Shaping a nanobody against the Rhizobium DnaK suppressor protein

The surface this nanobody covers on the DnaK suppressor protein from Rhizobium consists of one face of a helix and the loops beside it. It mixes charged groups, exposed backbone and hydrophobic side chains. The structures and binding effects described here may be plausible, but all are computed rather than measured.

Target sequence: MSEKMENRLKTLRADLQRRVSAIDADLAAALDPDSEDRVTQLENDQVLMEMRKEAREQIISIDAALERLNHGSFGRCVRCLDPIDPGRLEAIPYTPYCVTCARLAG

Starting nanobody: EVQLVESGGRLVRTGGSLRLSCAASGFTFSSNTMGWFRQAPGKEREVVAAINGDGRNTWHADFVKGRFTISRDNAKNTVYLQMNSLKPEDTAVYYCAALSARGGPYGAGVYYWGQGTQVTVSS

In silico complex, binder last:
Amino acid sequence: MSEKMENRLKTLRADLQRRVSAIDADLAAALDPDSEDRVTQLENDQVLMEMRKEAREQIISIDAALERLNHGSFGRCVRCLDPIDPGRLEAIPYTPYCVTCARLAG
Amino acid sequence: EVQLVESGGRLVRTGGSLRLSCAASGFTFSSNTMGWFRQAPGKEREVVAAINGDGRNTWHADFVKGRFTISRDNAKNTVYLQMNSLKPEDTAVYYCAALSARGGPYGAGVYYWGQGTQVTVSS
């Protein structure tokens, strides 16, 4: 069980890291100061920066989940210590919260 | 800054008892799950026990159930591990950890670690 979940988390992490790297490359190309479409370029950059931020935050959550797997504490809510529902872990394997505590955090 | 300082580790005989303490500072202690972990030579660090912020829910690893008890005193910002019926395989460096319950949507569950305290159980 833990080896399958570990591989799944590592795969998700690798996919997100590739997305971050692609966004970094796009943002570097979009720094052309002579563009006639500067307003459109700035709006596109803001969308890319938000996508990158979300991906980086997911990577942080995945790394924390991998630590919990490694230490034997995976599958329990980090706030209340109740087991996290298996269906929730299937959908969001890096979630640190049970559904109740996720609502309180939101 | 977050600081966790363990104390109480020492040499004890098989069958003995020991109480570890961890003094915490630099964060809102009562809002955070706390845990005890251990690392024996040549092994990975493993969770021993955990306790939620208000102390109402605890969890203990199967290999210590009935022998170890985690507790906390939120007035003193301290978490404890009472260790009874000690065995040579309990020999390890014991670490206190805070599990961040706070953060953005992706950052909760990050560990903050203490320096560790050595527990040695002789036959």
């Amino acid at each position: 069980m833990s080896e399958k979940m570990e591989n799944r988390l590592k795969t998700l992490r690798a996919d997100l890291q590739r997305r971050v790297s692609a966004i970094d490359a796009d943002l570097a190309a979009a720094l052309d100061p002579d563009s006639e479409d500067r307003v459109t370029q700035l709006e596109n950059d803001q969308v890319l920066m938000e996508m990158r931020k979300e991906a980086r935050e997911q990577i942080i959550s995945i790394d924390a989940a991998l630590e919990r797997l490694n230490h034997g504490s995976f599958g329990r809510c980090v706030r209340c210590l109740d087991p996290i529902d298996p269906g929730r872990l299937e959908a969001i394997p890096y979630t640190p919260y049970c559904v109740t505590c996720a609502r309180l955090a939101g | 800054e977050v600081q966790l300082v363990e104390s109480g580790g020492r040499l004890v005989r098989t069958g003995g008892s020991l109480r570890l303490s961890c003094a915490a500072s630099g964060f809102t202690f009562s809002s955070n799950t706390m845990g005890w972990f251990r690392q024996a030579p040549g092994k990975e660090r493993e969770v021993v026990a955990a306790i939620n912020g208000d102390g109402r829910n605890t969890w203990h690893a199967d290999f210590v159930k009935g022998r170890f008890t985690i507790s906390r005193d939120n007035a003193k910002n301290t978490v404890y591990l009472q260790m009874n019926s000690l065995k040579p395989e309990d020999t390890a460096v014991y670490y206190c950890a805070a599990l961040s319950a706070r953060g953005g949507p992706y950052g909760a569950g990050v560990y903050y670690w203490g320096q560790g305290t050595q527990v040695t159980v002789s036959s």

Numbering runs sequentially along each chain, without an antibody scheme. The nanobody's framework residues Phe37, Arg45, Val47 and Trp113 gather around target His71. Its binding loops CDR1 and CDR2 meet the target loop from Arg76 to Asp82, while CDR3 reaches the helix and target Val78, Pro96 and Tyr97. Each mutant is made from the best design so far and compared with it.

Within the binder, Asn57→Ser + Tyr111→Arg greatly decreases predicted affinity. Asn57 in CDR2 hydrogen-bonds to target Asp82 and the Cys80 backbone. Tyr111 in CDR3 lies against target Glu67, Arg68 and His71 and hydrogen-bonds to Ser73. The mutant cannot be placed reliably on the target, so its contacts are unknown and either edit could be responsible.

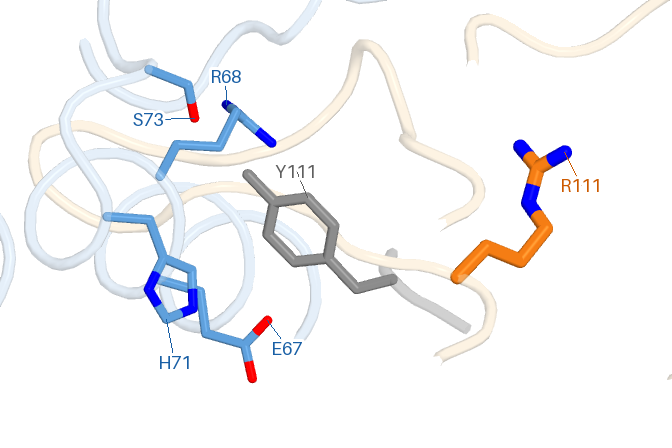
Tyr111→Arg is laid onto the earlier pose, with the old side chain gray, the new one orange, and target Glu67, Arg68, His71 and Ser73 blue. These views use one predicted model apiece and draw its polar contacts as dashes; the text follows the consensus of the predictions, so the two can differ.

The predicted effect of Thr58→Val + Tyr111→Asn on binding is a large reduction. Thr58 in CDR2 only grazes target Leu81, so suspicion falls on the loss of the well-connected tyrosine, although no dependable model of the complex emerges.

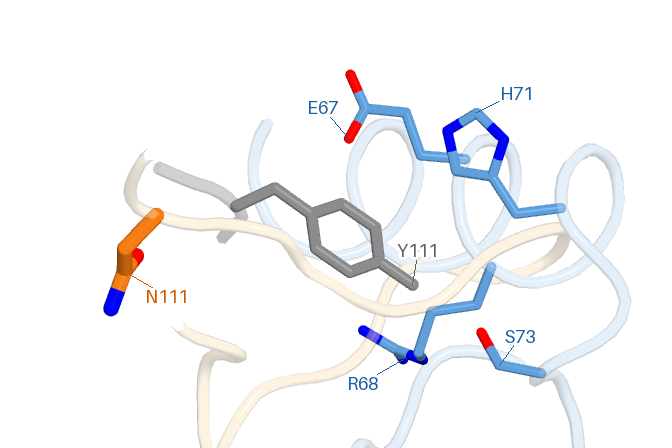
Tyr111→Asn is overlaid on the earlier pose beside target Glu67, Arg68, His71 and Ser73.

If I had to sum up the prediction for Tyr111→Asp, it would be much worse. The binding mode is again uncertain, but this edit stands alone. Aspartate probably cannot cover the helix as the ring does, and it may repel target Glu67.

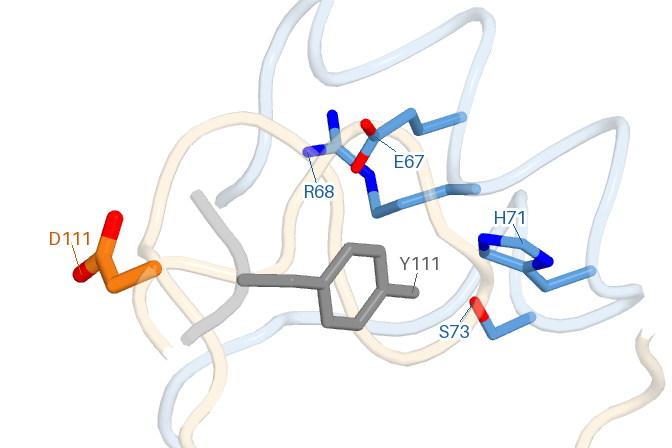
Tyr111→Asp is superimposed on the earlier pose with target Glu67, Arg68, His71 and Ser73.

The bottom line on Ala108→Val is that predicted binding is about the same. This CDR3 residue trades target Pro96 and Tyr97 for Ile60, while binder Ala101 loses its backbone hydrogen bond to Tyr97. Gains and losses seem to cancel, and alanine stays.

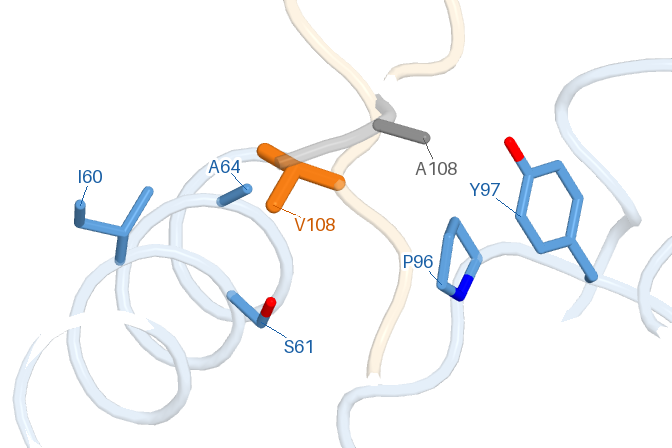
Ala108→Val appears with target Ile60, Ser61, Ala64, Pro96 and Tyr97.

The modelled affinity of the Leu99→Trp mutant comes out far behind. Leu99 in CDR3 rests against target Val78, a natural hydrophobic pairing. Tryptophan yields no trustworthy placement, perhaps because its indole ring is too large for the space.

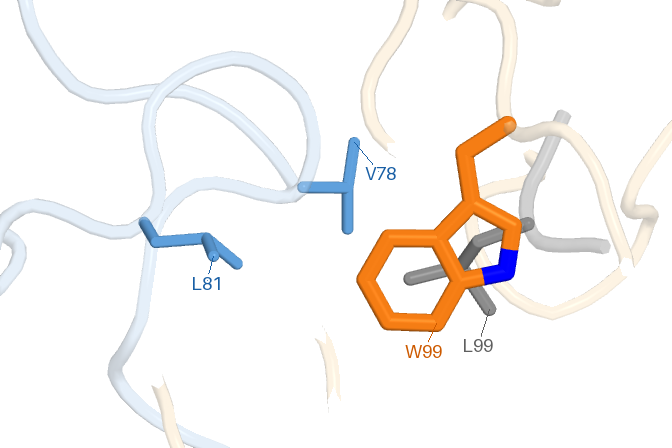
Leu99→Trp appears with target Val78 and Leu81.

For Asn57→Gln + Leu99→Phe + Tyr111→Leu, the computed call is greatly weakened binding. The edits look mild, yet they lengthen the partner of target Asp82, enlarge that of Val78 and remove the hydroxyl that bonds to Ser73. The new contacts are unresolved, and the effects cannot be separated.

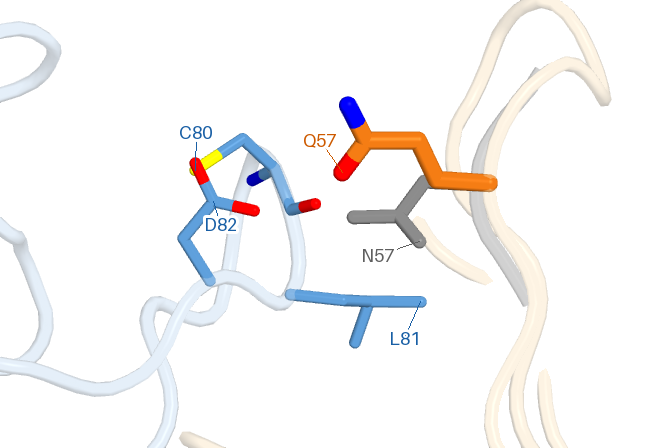
Asn57→Gln is laid onto the earlier pose near target Cys80, Leu81 and Asp82.

The Asn52→Ser change decreases the binder's predicted affinity. Asn52 in CDR2 sits against target Cys80 and Leu81. Serine may be too short to do likewise, though the mutant's position is too uncertain to confirm this.

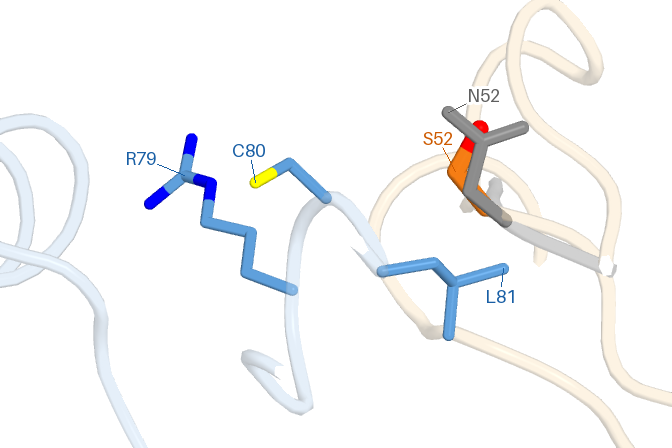
Asn52→Ser is shown with target Arg79, Cys80 and Leu81.

The modelled effect of Thr33→Ser + Trp59→Phe + Tyr111→Arg is a steep drop in binding. Thr33 in CDR1 hydrogen-bonds to the target backbone at Val78 and Arg79, and Trp59 in CDR2 leans on target Arg76. Both side chains shrink, but losing the tyrosine could be enough by itself. No reliable structure settles the matter.

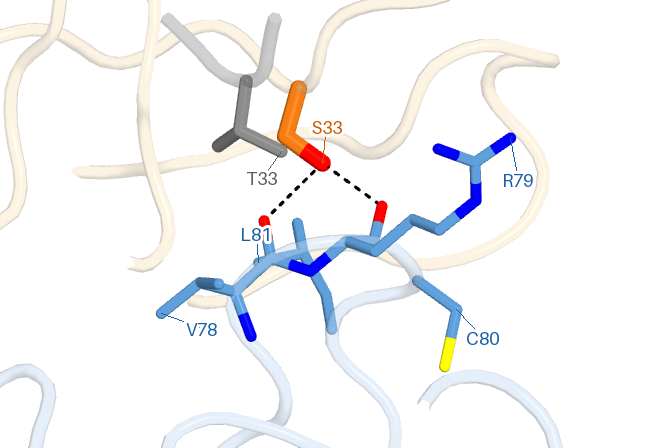
Thr33→Ser is shown with target Val78, Arg79, Cys80 and Leu81.

The predicted affinity of Asn57→Lys + Gly109→Ala comes out ahead of the best design so far. Lys57 replaces the asparagine's hydrogen bonds with a salt bridge to target Asp82. In CDR3, Gly109 only skims target Ala64, Arg68 and Val78, whereas alanine settles against Val78. Binder Tyr106 also gains contact with target Tyr94, although target Tyr97 loses its hydrogen bond from binder Ala101 and its contact with Ala108. Charge pairing, the added methyl group or both may help, and both edits are carried forward.

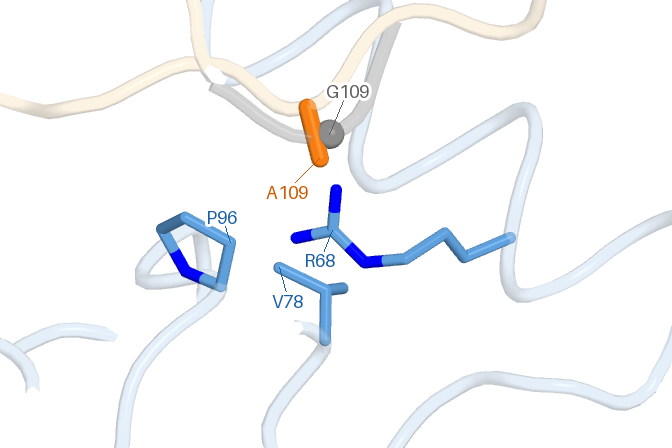
Gly109→Ala is drawn with target Arg68, Val78 and Pro96.

For Gly53→Ala + Ala101→Val + Val110→Leu, the computed call is improved binding. In CDR3, Val101 presses against target Tyr97, which alanine only brushes, and Leu110 just reaches target Ala64, where valine has no stable partner. Position 53 in CDR2 makes no lasting contact before or after. Binder Ala108 picks up target Ile60, while Thr33 loses its bond to target Arg79. Hydrophobic contact with the Tyr97 ring is a plausible explanation, but no edit is isolated. All three are kept.

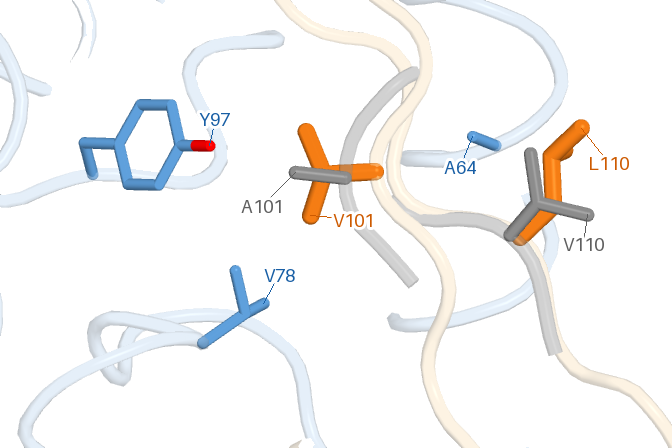
Ala101→Val and Val110→Leu are drawn with target Ala64, Val78 and Tyr97.

Making Asn52→Tyr + Lys57→Met + Tyr111→Thr sharply decreases predicted affinity. The edits put a bulky ring beside target Leu81, remove the charge that pairs with Asp82 and take the aromatic ring away from His71. Any of these could hurt, and the mutant finds no convincing fit.

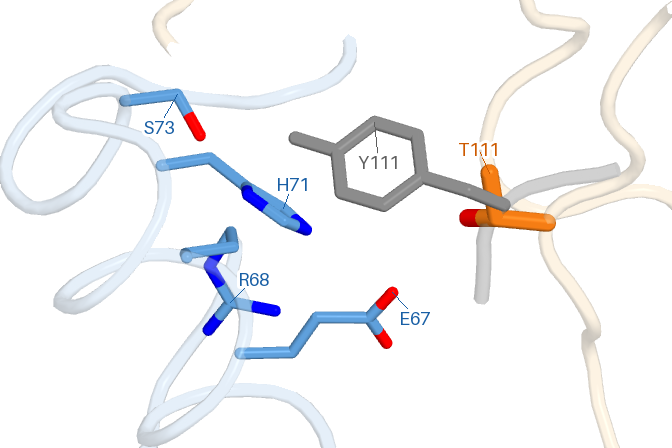
Tyr111→Thr is overlaid on the earlier pose with target Glu67, Arg68, His71 and Ser73.

The expected effect of Gly107→Glu + Ala109→Pro + Tyr111→Asn on binding is a reduction. The backbone of Gly107 in CDR3 hydrogen-bonds to target Ser61, whereas glutamate only brushes Ser61, Pro96 and Tyr97. Proline at 109 meets target Pro96 instead of Val78, and Asn111 retains just a faint touch on Glu67. Binder Thr33 regains its bond to target Arg79, apparently too little to compensate.

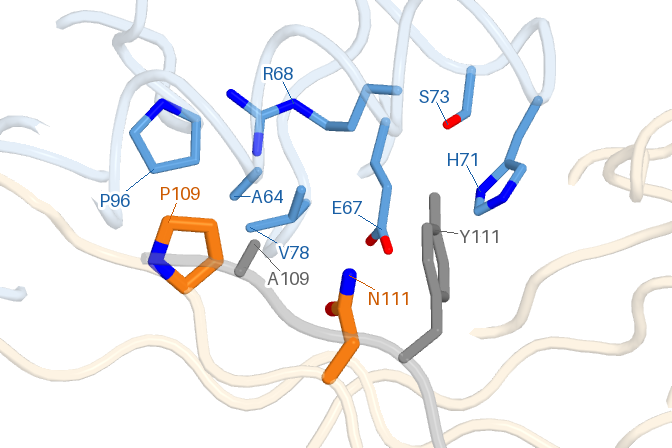
Ala109→Pro and Tyr111→Asn appear with target Ala64, Glu67, Arg68, His71, Ser73, Val78 and Pro96.

Summed up briefly, the prediction for Thr33→Arg + Gly107→Ala + Leu110→Asp is far worse. Arginine may be too long where threonine bonds to the target's Val78 backbone, and aspartate brings a charge near nonpolar target Ala64. Alanine adds a methyl group beside the bond to target Ser61. With no credible complex, the cause stays open.

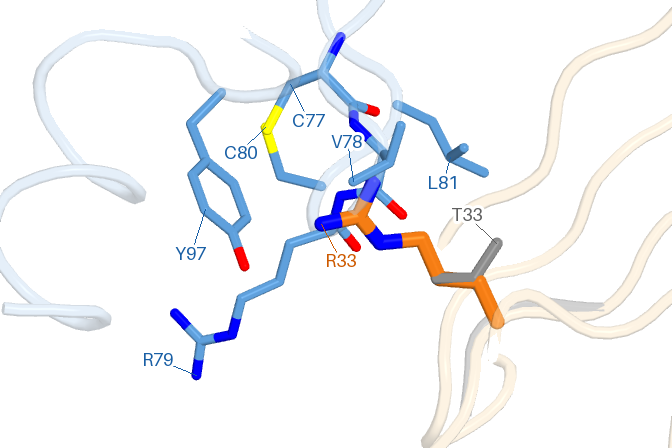
Thr33→Arg is laid onto the earlier pose with target Cys77, Val78, Arg79, Cys80, Leu81 and Tyr97.

The bottom line on Thr33→Ile + Leu99→Ile + Leu110→Ile is poorer predicted binding. Ile33 contacts target Val78, Arg79 and Leu81 but lacks the hydroxyl that bonds to the backbone. Ile99 scarcely reaches Val78, and Ile110 loses the light touch on Ala64. Binder Lys57 and Val101 gain target Leu81 and Val78 respectively, but Tyr111 slips off Arg68 and His71. The added contacts seem not to replace the specific ones lost.

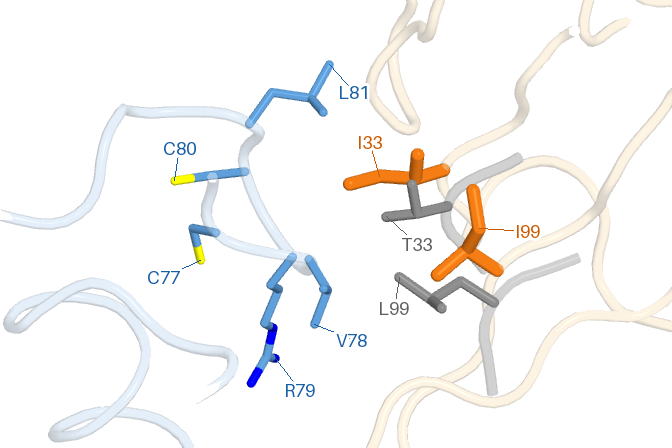
Thr33→Ile and Leu99→Ile are shown with target Cys77, Val78, Arg79, Cys80 and Leu81.

The computed affinity of Val101→Met + Tyr111→Gly comes out behind. Neither new residue holds on to the target, so position 101 gives up Tyr97 and position 111 gives up the helix and Ser73. Binder Leu99 and Ala108 also lose target Val78 and Ile60 respectively. These losses probably outweigh the new contacts of Thr33 with target Val78, Arg79 and Leu81.

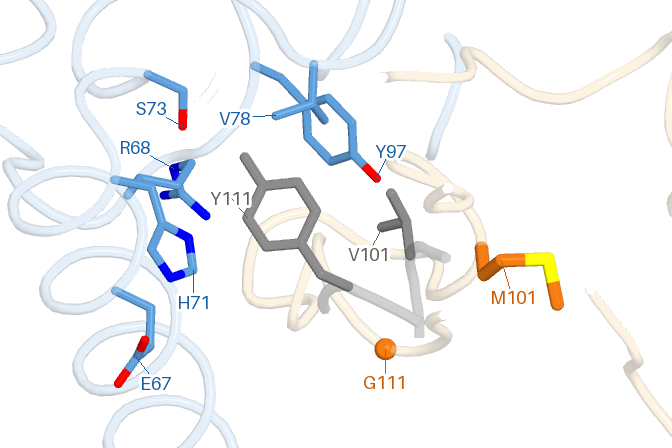
Tyr111→Gly and Val101→Met appear with target Glu67, Arg68, His71, Ser73, Val78 and Tyr97.

For Gly107→Ala alone, the computed call is improved binding. Alanine keeps the backbone hydrogen bond to target Ser61 and now nestles against Pro96 and Tyr97, whose rings probably suit its methyl group. The edit is kept. Its earlier appearance in a much worse mutant shows how accompanying edits can hide a useful one.

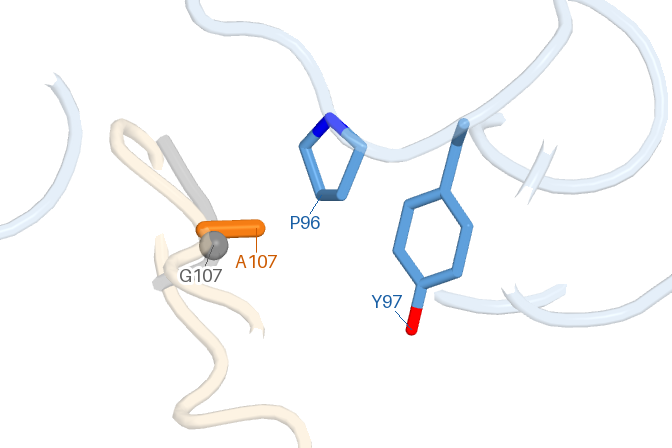
Gly107→Ala is drawn with target Pro96 and Tyr97.

The best design overall carries Gly53→Ala + Asn57→Lys + Ala101→Val + Gly107→Ala + Gly109→Ala + Val110→Leu and is predicted to bind far better than the starting nanobody.

Final sequence: EVQLVESGGRLVRTGGSLRLSCAASGFTFSSNTMGWFRQAPGKEREVVAAINADGRKTWHADFVKGRFTISRDNAKNTVYLQMNSLKPEDTAVYYCAALSVRGGPYAAALYYWGQGTQVTVSS

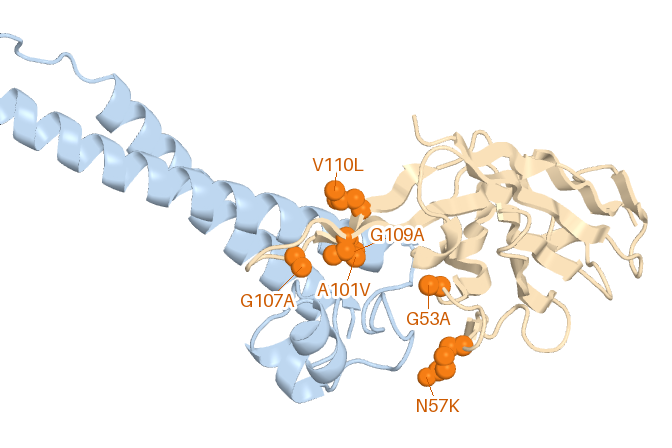
The whole final complex shows the target in pale blue and the binder in pale orange, with side chains that differ from the start as orange spheres.

What does this target want from a binder? At its helix, the predictions favor tyrosine at binder position 111, with a ring to cover target Glu67, Arg68 and His71 and a hydroxyl for Ser73. Every mutant lacking it fares worse, though only aspartate is tried alone. The final model also has the framework around target His71, binder Trp59 on target Arg76, and binder Tyr106 against target Glu54, Glu57, Gln58 and Tyr94, but no single edit tests these.

Along the target's Val78 to Asp82 loop, the predictions favor a small hydrogen-bonding threonine at binder position 33, asparagine at 52, a positive lysine at 57 and leucine at 99. Elsewhere in CDR3 they favor modest hydrophobic additions: valine at 101 and alanine at 107 for the target's Pro96 and Tyr97 patch, and alanine at 109 for Val78. Of the retained edits, only alanine at 107 is shown to help on its own. The predictions argue against removing the ring at 111, putting a bulky aromatic at 99 or shortening 52, and, less certainly, against giving up the hydrogen bond at 33.